# Designing a minibinder against a Kocuria single-stranded DNA-binding protein

Target, the single-stranded DNA-binding protein from Kocuria: MAGETVMHVVGRFTADPELRYTADGDAVANFTLATHERYFDKTTKEWVQSAPAFLRCSLWGRKTNAQEAERFAATFTKGCRVIAAVAMKPNAYEKDGVHIEGLRWEVQEIGPTFRFGAFQLTEQTA

Starting minibinder: NSYYEEEGEEEEYSVESEEDYYEYLMILIELLVRILNSDDADSPNNRAQAKELLDEMEDILNYLIRKFGDKRAKRILRIVKRIRRAVQ

Predicted structure:
């Protein structure tokens, strides 16, 4: 995927992921991650508090592996903390005849963070 | 996100409202209450999670106060700070 803009984010789900299926039978889990950061403003010499940025994300089940999106949606619930690599995608649409340009973030990789807890690998199957 | 290049066009593209922040704040509160009511609330992992949740709550509340002058957020922030002291 040369030329994609990819970023890493740490955030929490603002709701349970929403699982949907396309007409072709592909699965997609739609969700929003709340991320926020404090950064040092070199001009004011102060740490700046930021509100969460809400990133609208999608995780696709590969065309022959809808199970990926299904497993994801069954695993994560609102409030869960994750780290994700997400690719920026255009998300243009029309509303009342007006063309609107927007963004959506496609998940390349996502997992729970272990900063505050341990995880047990209990359902690894071949 | 309400803008990519702000030119007074946010009326067509409204994403993040004060209500959105409160909805997320309520999720953080629910998570904290679950930890505080658990049998092992004082475990190191649960204590660390509680402190992280309290940090996130304070960041949101401070933003709401600063950006919107939100008096309710001021009252909630006082409660959050009292809970932080109790968590040690």
């Amino acid at each position: 995927m040369a030329g994609e803009t990819v970023m890493h984010v740490v955030g929490r789900f603002t709701a349970d992921p929403e699982l949907r299926y396309t007409a072709d039978g592909d699965a997609v889990a739609n969700f929003t991650l709340a991320t926020h950061e404090r950064y040092f403003d070199k001009t004011t010499k102060e740490w700046v508090q930021s509100a969460p940025a809400f990133l609208r994300c999608s995780l696709w089940g590969r065309k022959t592996n809808a199970q990926e999106a299904e497993r994801f949606a069954a695993t994560f619930t609102k409030g869960c903390r994750v780290i994700a690599a997400v690719a920026m995608k255009p998300n243009a649409y029309e509303k009342d005849g007006v063309h609107i340009e927007g963004l959506r973030w496609e998940v390349q990789e996502i997992g729970p963070t272990f900063r505050f807890g341990a995880f047990q690998l209990t359902e690894q199957t071949a | 996100n309400s803008y990519y290049e702000e030119e007074g066009e946010e009326e067509e593209y409204s994403v993040e409202s004060e209500e959105d922040y409160y909805e997320y704040l309520m999720i953080l509160i629910e998570l904290l209450v679950r930890i505080l009511n658990s049998d092992d609330a004082d475990s190191p992992n649960n204590r660390a999670q509680a402190k992280e949740l309290l940090d996130e709550m304070e960041d949101i509340l401070n933003y709401l106060i600063r950006k919107f002058g939100d008096k309710r957020a001021k009252r909630i922030l006082r409660i959050v700070k009292r809970i932080r002291r109790a968590v040690q």

Every structure and every effect on binding described here is computed rather than measured.

## Trial 1: Y13P, N45D and E56N

With Y13P, N45D and E56N, predicted binding improves. In helix 2, N56 gives up the glutamate's salt bridge to target R12 but still rests on target H36, while D45 settles against target F116. The loop proline loses faint contacts with target Y93 and I100. The binder shifts, bringing its L31 and Q49 to target R12. No single change can take the credit, and all three carry forward.

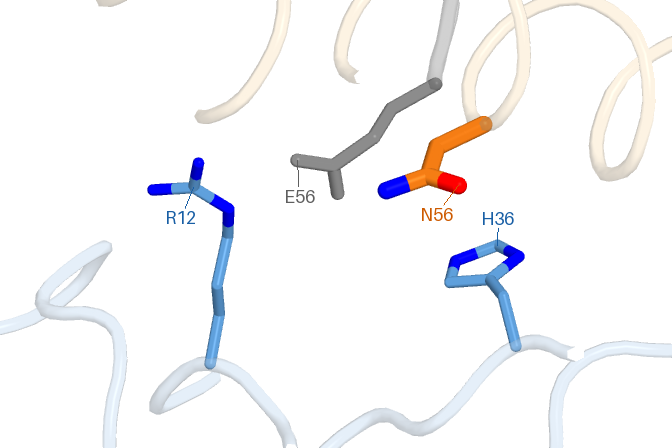
E56N near target R12 and H36, with the old side chain gray, the new one orange and target residues blue. In every panel, a dashed line is a polar contact in that particular model; the text follows the consensus of the predictions, so the two can differ.

## Trial 2: E9D, Y21K and D45Y

Against the running best, E9D, Y21K and D45Y likely lose heavily on binding. In helix 1, Y21 lies on target P52 and F54, whereas lysine only grazes F54. Loop position 9 has no lasting contact either way, and Y45 still meets target F116. Losing a ring from a nonpolar patch is the plausible cause.

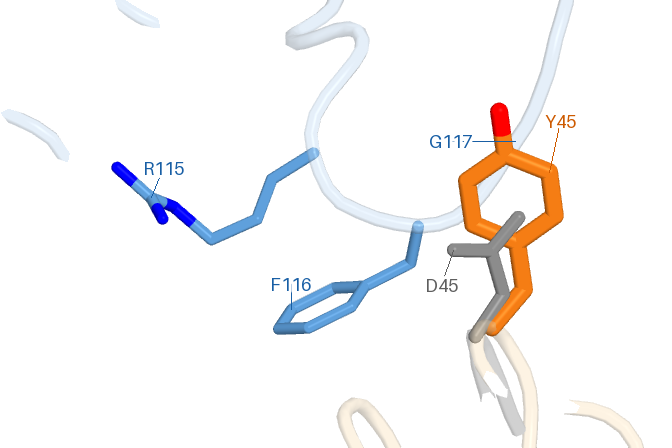
D45Y beside target R115, F116 and G117.

## Trial 3: Y4H

The Y4H variant is predicted to bind about as well as the running best, and is not kept. This loop tyrosine only brushes the target's Y21, and histidine makes no lasting contact. Binder N62 loses a hydrogen bond to target Q49, apparently at little cost.

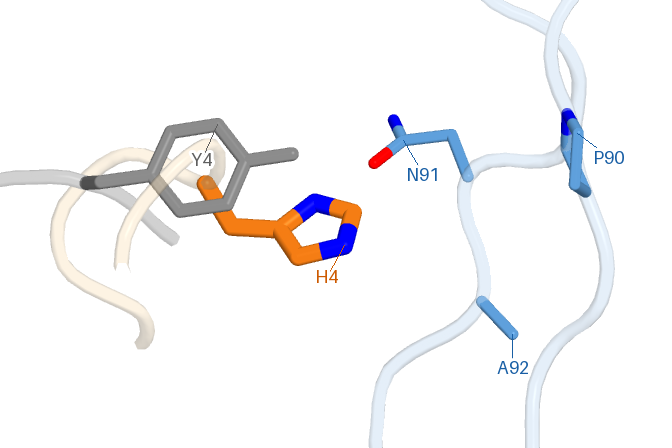
Y4H near target P90, N91 and A92, with the old binder laid onto the new pose.

## Trial 4: I60Y and K71P

Compared with the running best, the I60Y and K71P variant is predicted to bind better. In helix 2, I60 touches target H36 and P52. Tyrosine instead spreads across target A34, T35, P52 and F54 and hydrogen bonds to the backbone of T35 and A53. A broad ring with a polar tip seems well suited to these exposed strands. Position 71, in helix 3, stays off the target, though proline could contribute indirectly. Both changes carry forward.

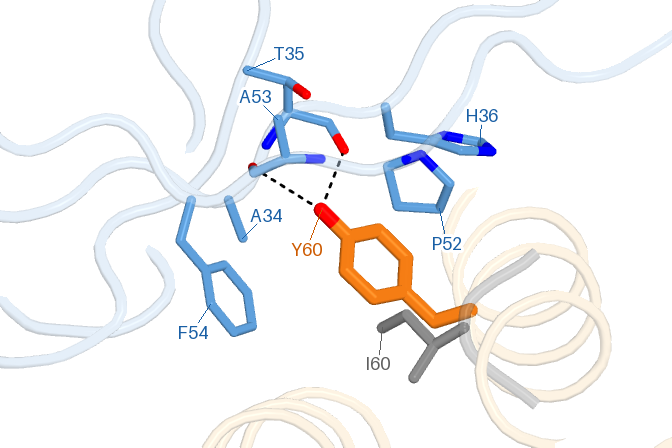
I60Y among target A34, T35, H36, P52, A53 and F54.

## Trial 5: I27F

The predicted effect of I27F is a large drop in binding. In helix 1, isoleucine sits against target T14 and K78. Phenylalanine trades T14 for G79, while binder Y24 loses target R12 and binder D55 loses its salt bridge to target R38. The bulkier ring may disturb how both helices sit.

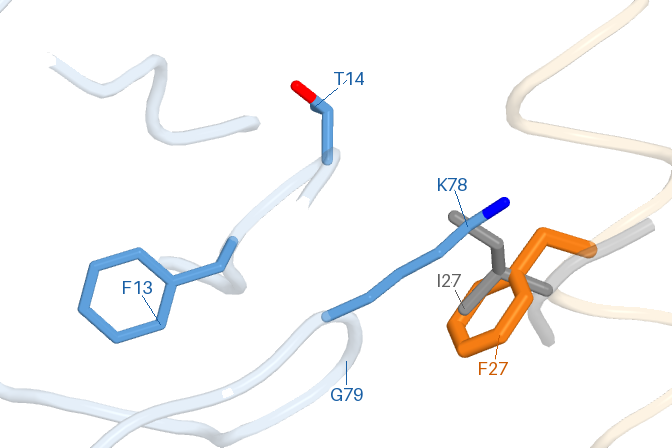
I27F beside target F13, T14, K78 and G79.

## Trial 6: Y24F

With Y24F, predicted binding suffers. Removing this helix 1 hydroxyl leaves the ring on target R12 and A34 but moves it from F54 to T14. Binder E16 and Y60 lose their hydrogen bonds to the backbone of target F54 and A53, respectively. Y24 has no hydrogen bond of its own to the target here, so its hydroxyl may help by positioning the ring and its neighbors.

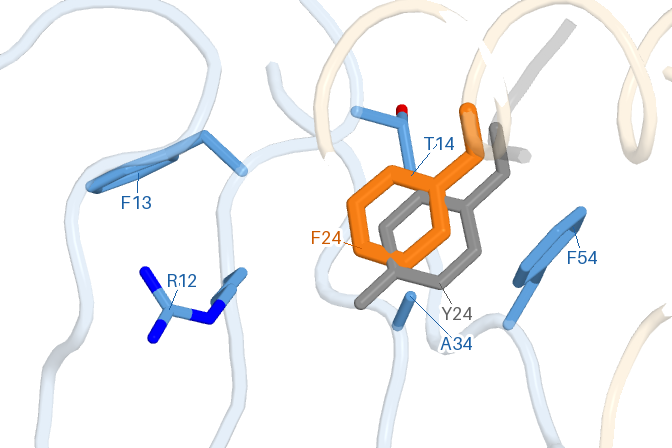
Y24F among target R12, F13, T14, A34 and F54.

## Trial 7: Y63H

Against the running best, Y63H likely wins on binding, and it carries forward. Both rings lean on target P52 from helix 2. The pose shifts, but the contacts do not explain the gain.

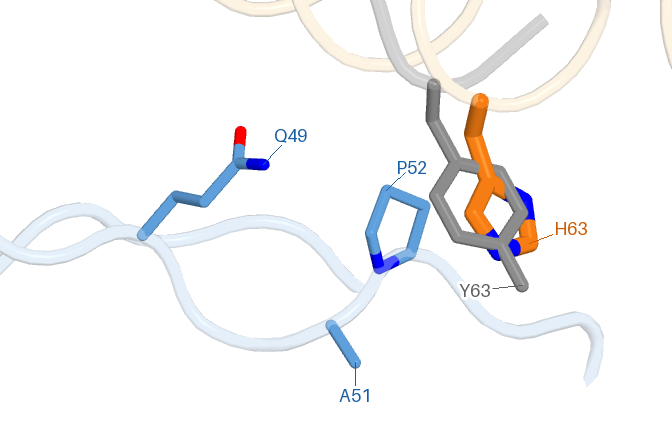
Y63H near target Q49, A51 and P52.

## Trial 8: Y24F, L28F and E52I

The Y24F, L28F and E52I variant is predicted to bind far more weakly than the running best. Its placement is too uncertain to read new contacts from. Beforehand, Y24 covers target R12, A34 and F54, L28 skims R12, and E52 in helix 2 touches target F116 and forms salt bridges with R12 and R81. Isoleucine cannot pair with those arginines, which may add to the cost of Y24F.

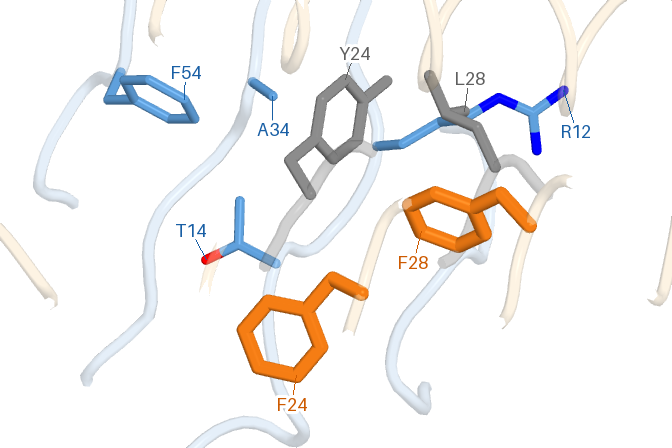
Y24F and L28F near target R12, T14, A34 and F54, with the variant laid onto the earlier pose.

## Trial 9: E23D and E30S

Set beside the running best, E23D and E30S give equivalent predicted binding. Neither helix 1 position holds onto the target before or after, which likely explains the tolerance. The running best stays.

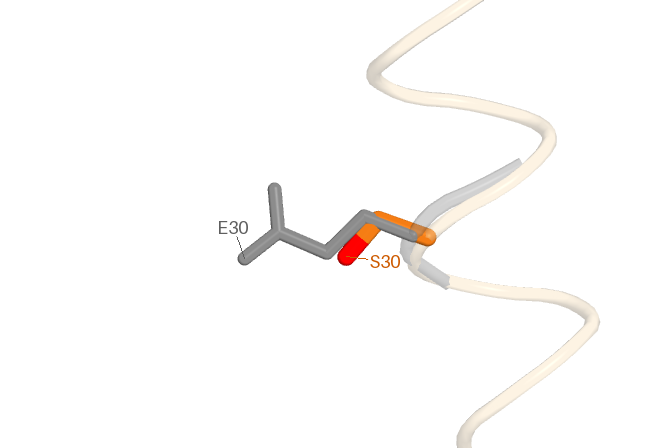
E30S, with no target residue close enough to draw.

## Trial 10: Y4F, N56D and Y60S

Together, Y4F, N56D and Y60S sharply reduce predicted binding. Position 4 remains away from the target, and D56 keeps target H36 while adding a salt bridge to R38. Serine at 60, however, only grazes target H36 and P52, giving up the tyrosine's packing and both backbone hydrogen bonds. That loss probably outweighs the new charge pair.

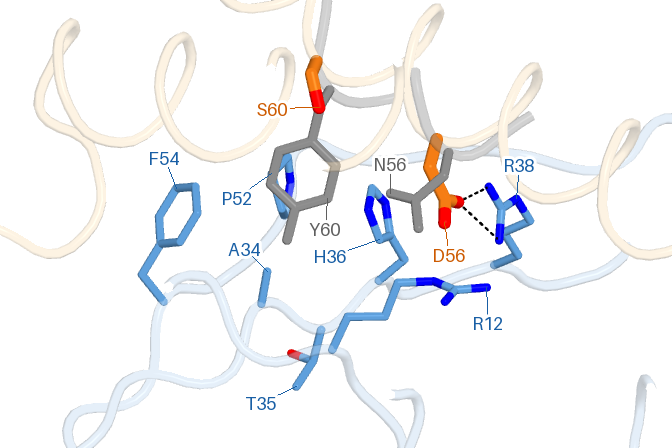
Y60S and N56D among target R12, A34, T35, H36, R38, P52 and F54.

## Trial 11: L28E, N56H and D59W

With L28E, N56H and D59W, predicted binding falls. In helix 2, D59 hydrogen bonds to target H36 and forms a salt bridge with R38. Tryptophan loses both and lies along target Q49 through P52. H56 keeps target H36, and E28 only skims R12 and H36. Binder E16 and D20 also let go of target F54. Added bulk seems a poor substitute for the polar pairings.

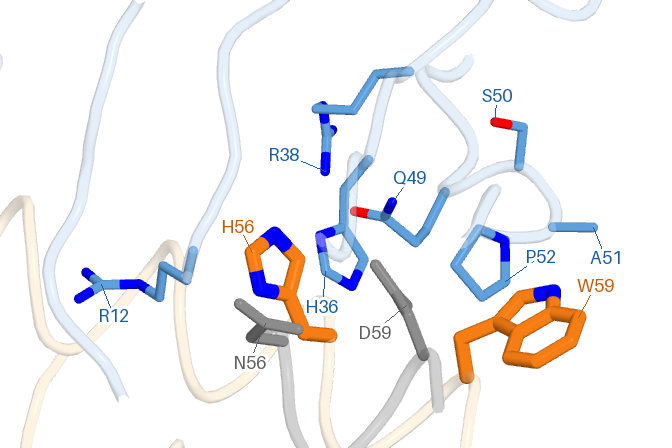
D59W and N56H near target R12, H36, R38, Q49, S50, A51 and P52.

## Trial 12: Y24F and Y60A

Against the running best, Y24F and Y60A likely lose on binding. F24 leaves target R12 and covers T14, A34, P52 and F54, while A60 scarcely reaches target P52. Alanine cannot replace the tyrosine's backbone hydrogen bonds, and the wider reach of F24 apparently does not compensate.

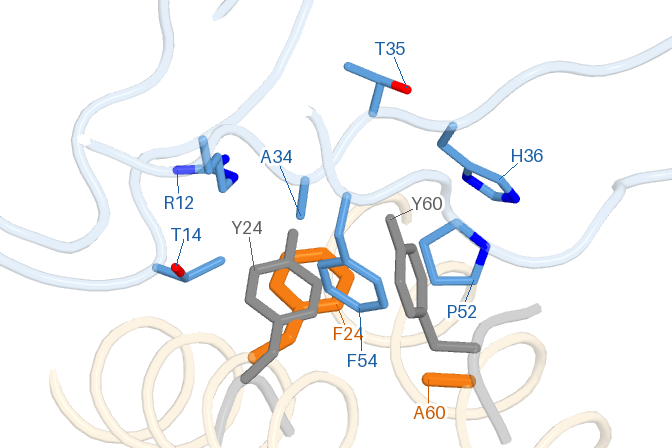
Y24F and Y60A among target R12, T14, A34, T35, H36, P52 and F54.

## Trial 13: I27F and Y60A

The I27F and Y60A variant is predicted to be a weaker binder than the running best. F27 keeps target T14 and K78 and adds R12, F13 and G79, but A60 only brushes target H36, and binder E16 and D20 leave target F54. The drop is smaller than for I27F alone on an earlier design, perhaps because a small residue at 60 lets the binder resettle around the ring.

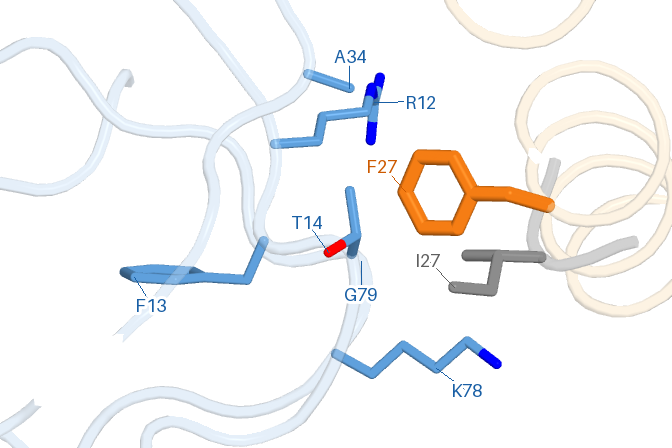
I27F among target R12, F13, T14, A34, K78 and G79.

## Trial 14: E12Q, L28K and Q49A

Compared with the running best, E12Q, L28K and Q49A give far worse predicted binding, with no reliable placement on the target. Beforehand, the binder's loop residue E12 touches target R56 and forms a salt bridge with R104, and binder Q49 rests on target F116. Glutamine removes that negative charge, alanine shortens the reach to F116, and K28 would put a positive charge near target R12. Any of these could contribute.

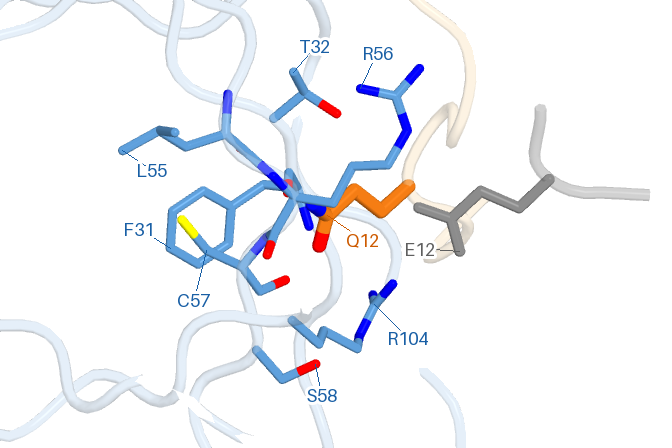
E12Q near target F31, T32, L55, R56, C57, S58 and R104, with the variant laid onto the earlier pose.

## Trial 15: Y24F and I27F

Combining Y24F and I27F greatly reduces predicted binding. F24 touches target T14 and A34 but loses R12 and F54, and F27 again trades target T14 for G79. Binder E16 and D20 lose target F54 too. Each change is unfavorable alone, and together they appear to loosen helix 1.

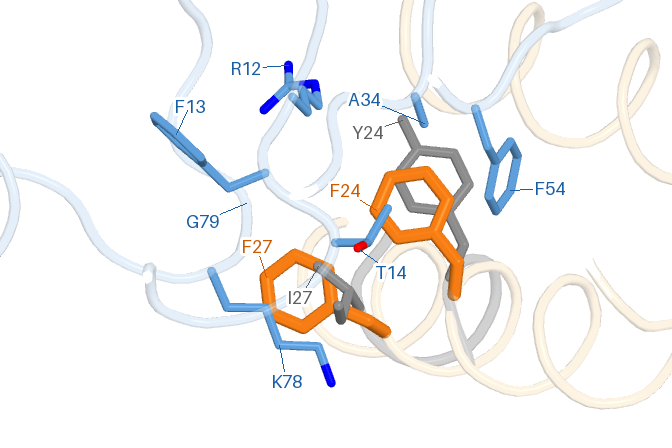
Y24F and I27F among target R12, F13, T14, A34, F54, K78 and G79.

## Trial 16: Y21L and R66A

With Y21L and R66A, predicted binding suffers badly. Leucine still touches target F54, and position 66 in helix 2 has no lasting target contact either way. Yet the pose shifts, and binder Y60 loses target A34, T35 and its hydrogen bond to A53. As with Y21K, this suggests the ring at 21 matters, though neither change is tested alone.

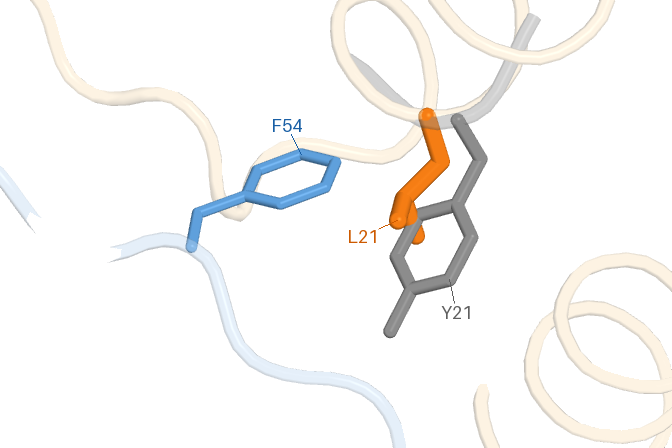
Y21L beside target F54.

## The overall best design

The best design comes from trial 7 and carries Y13P, N45D, E56N, I60Y, Y63H and K71P. It is predicted to bind far better than the start, with a confidently modelled interface.

Final sequence: NSYYEEEGEEEEPSVESEEDYYEYLMILIELLVRILNSDDADSPDNRAQAKELLDNMEDYLNHLIRKFGDPRAKRILRIVKRIRRAVQ

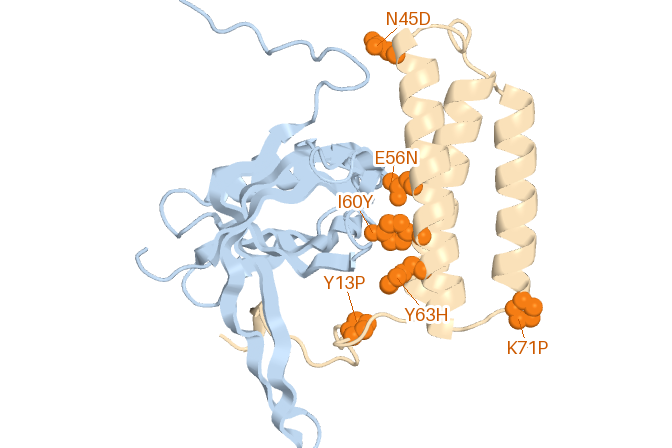
The final complex, with the target pale blue, the binder pale orange and side chains that differ from the start as orange spheres.

## What this target wants

The predictions favor tyrosines at binder positions 21, 24 and 60, covering the target patch around A34, P52 and F54. Y60 also hydrogen bonds to the target's backbone, as does binder E16. At 24, even losing the hydroxyl is unfavorable. Position 27 does better with isoleucine than phenylalanine against target T14 and K78, and 63 does better with histidine than tyrosine beside target P52.

Around this core, the favored design meets the target's arginines with acidic side chains: binder E10 with R20, E12 with R104, E52 with R12 and R81, and D55 and D59 with R38. Binder D45, A48, Q49 and E52 surround target F116, and binder N56 rests on target H36. Support for these is less direct, since none is changed alone.

The predictions argue against shrinking Y60, replacing Y21 or Y24, putting phenylalanine at 27 and, more tentatively, removing the acids at 12, 52 and 59. Positions 4, 23 and 30, which make little or no contact, appear more forgiving.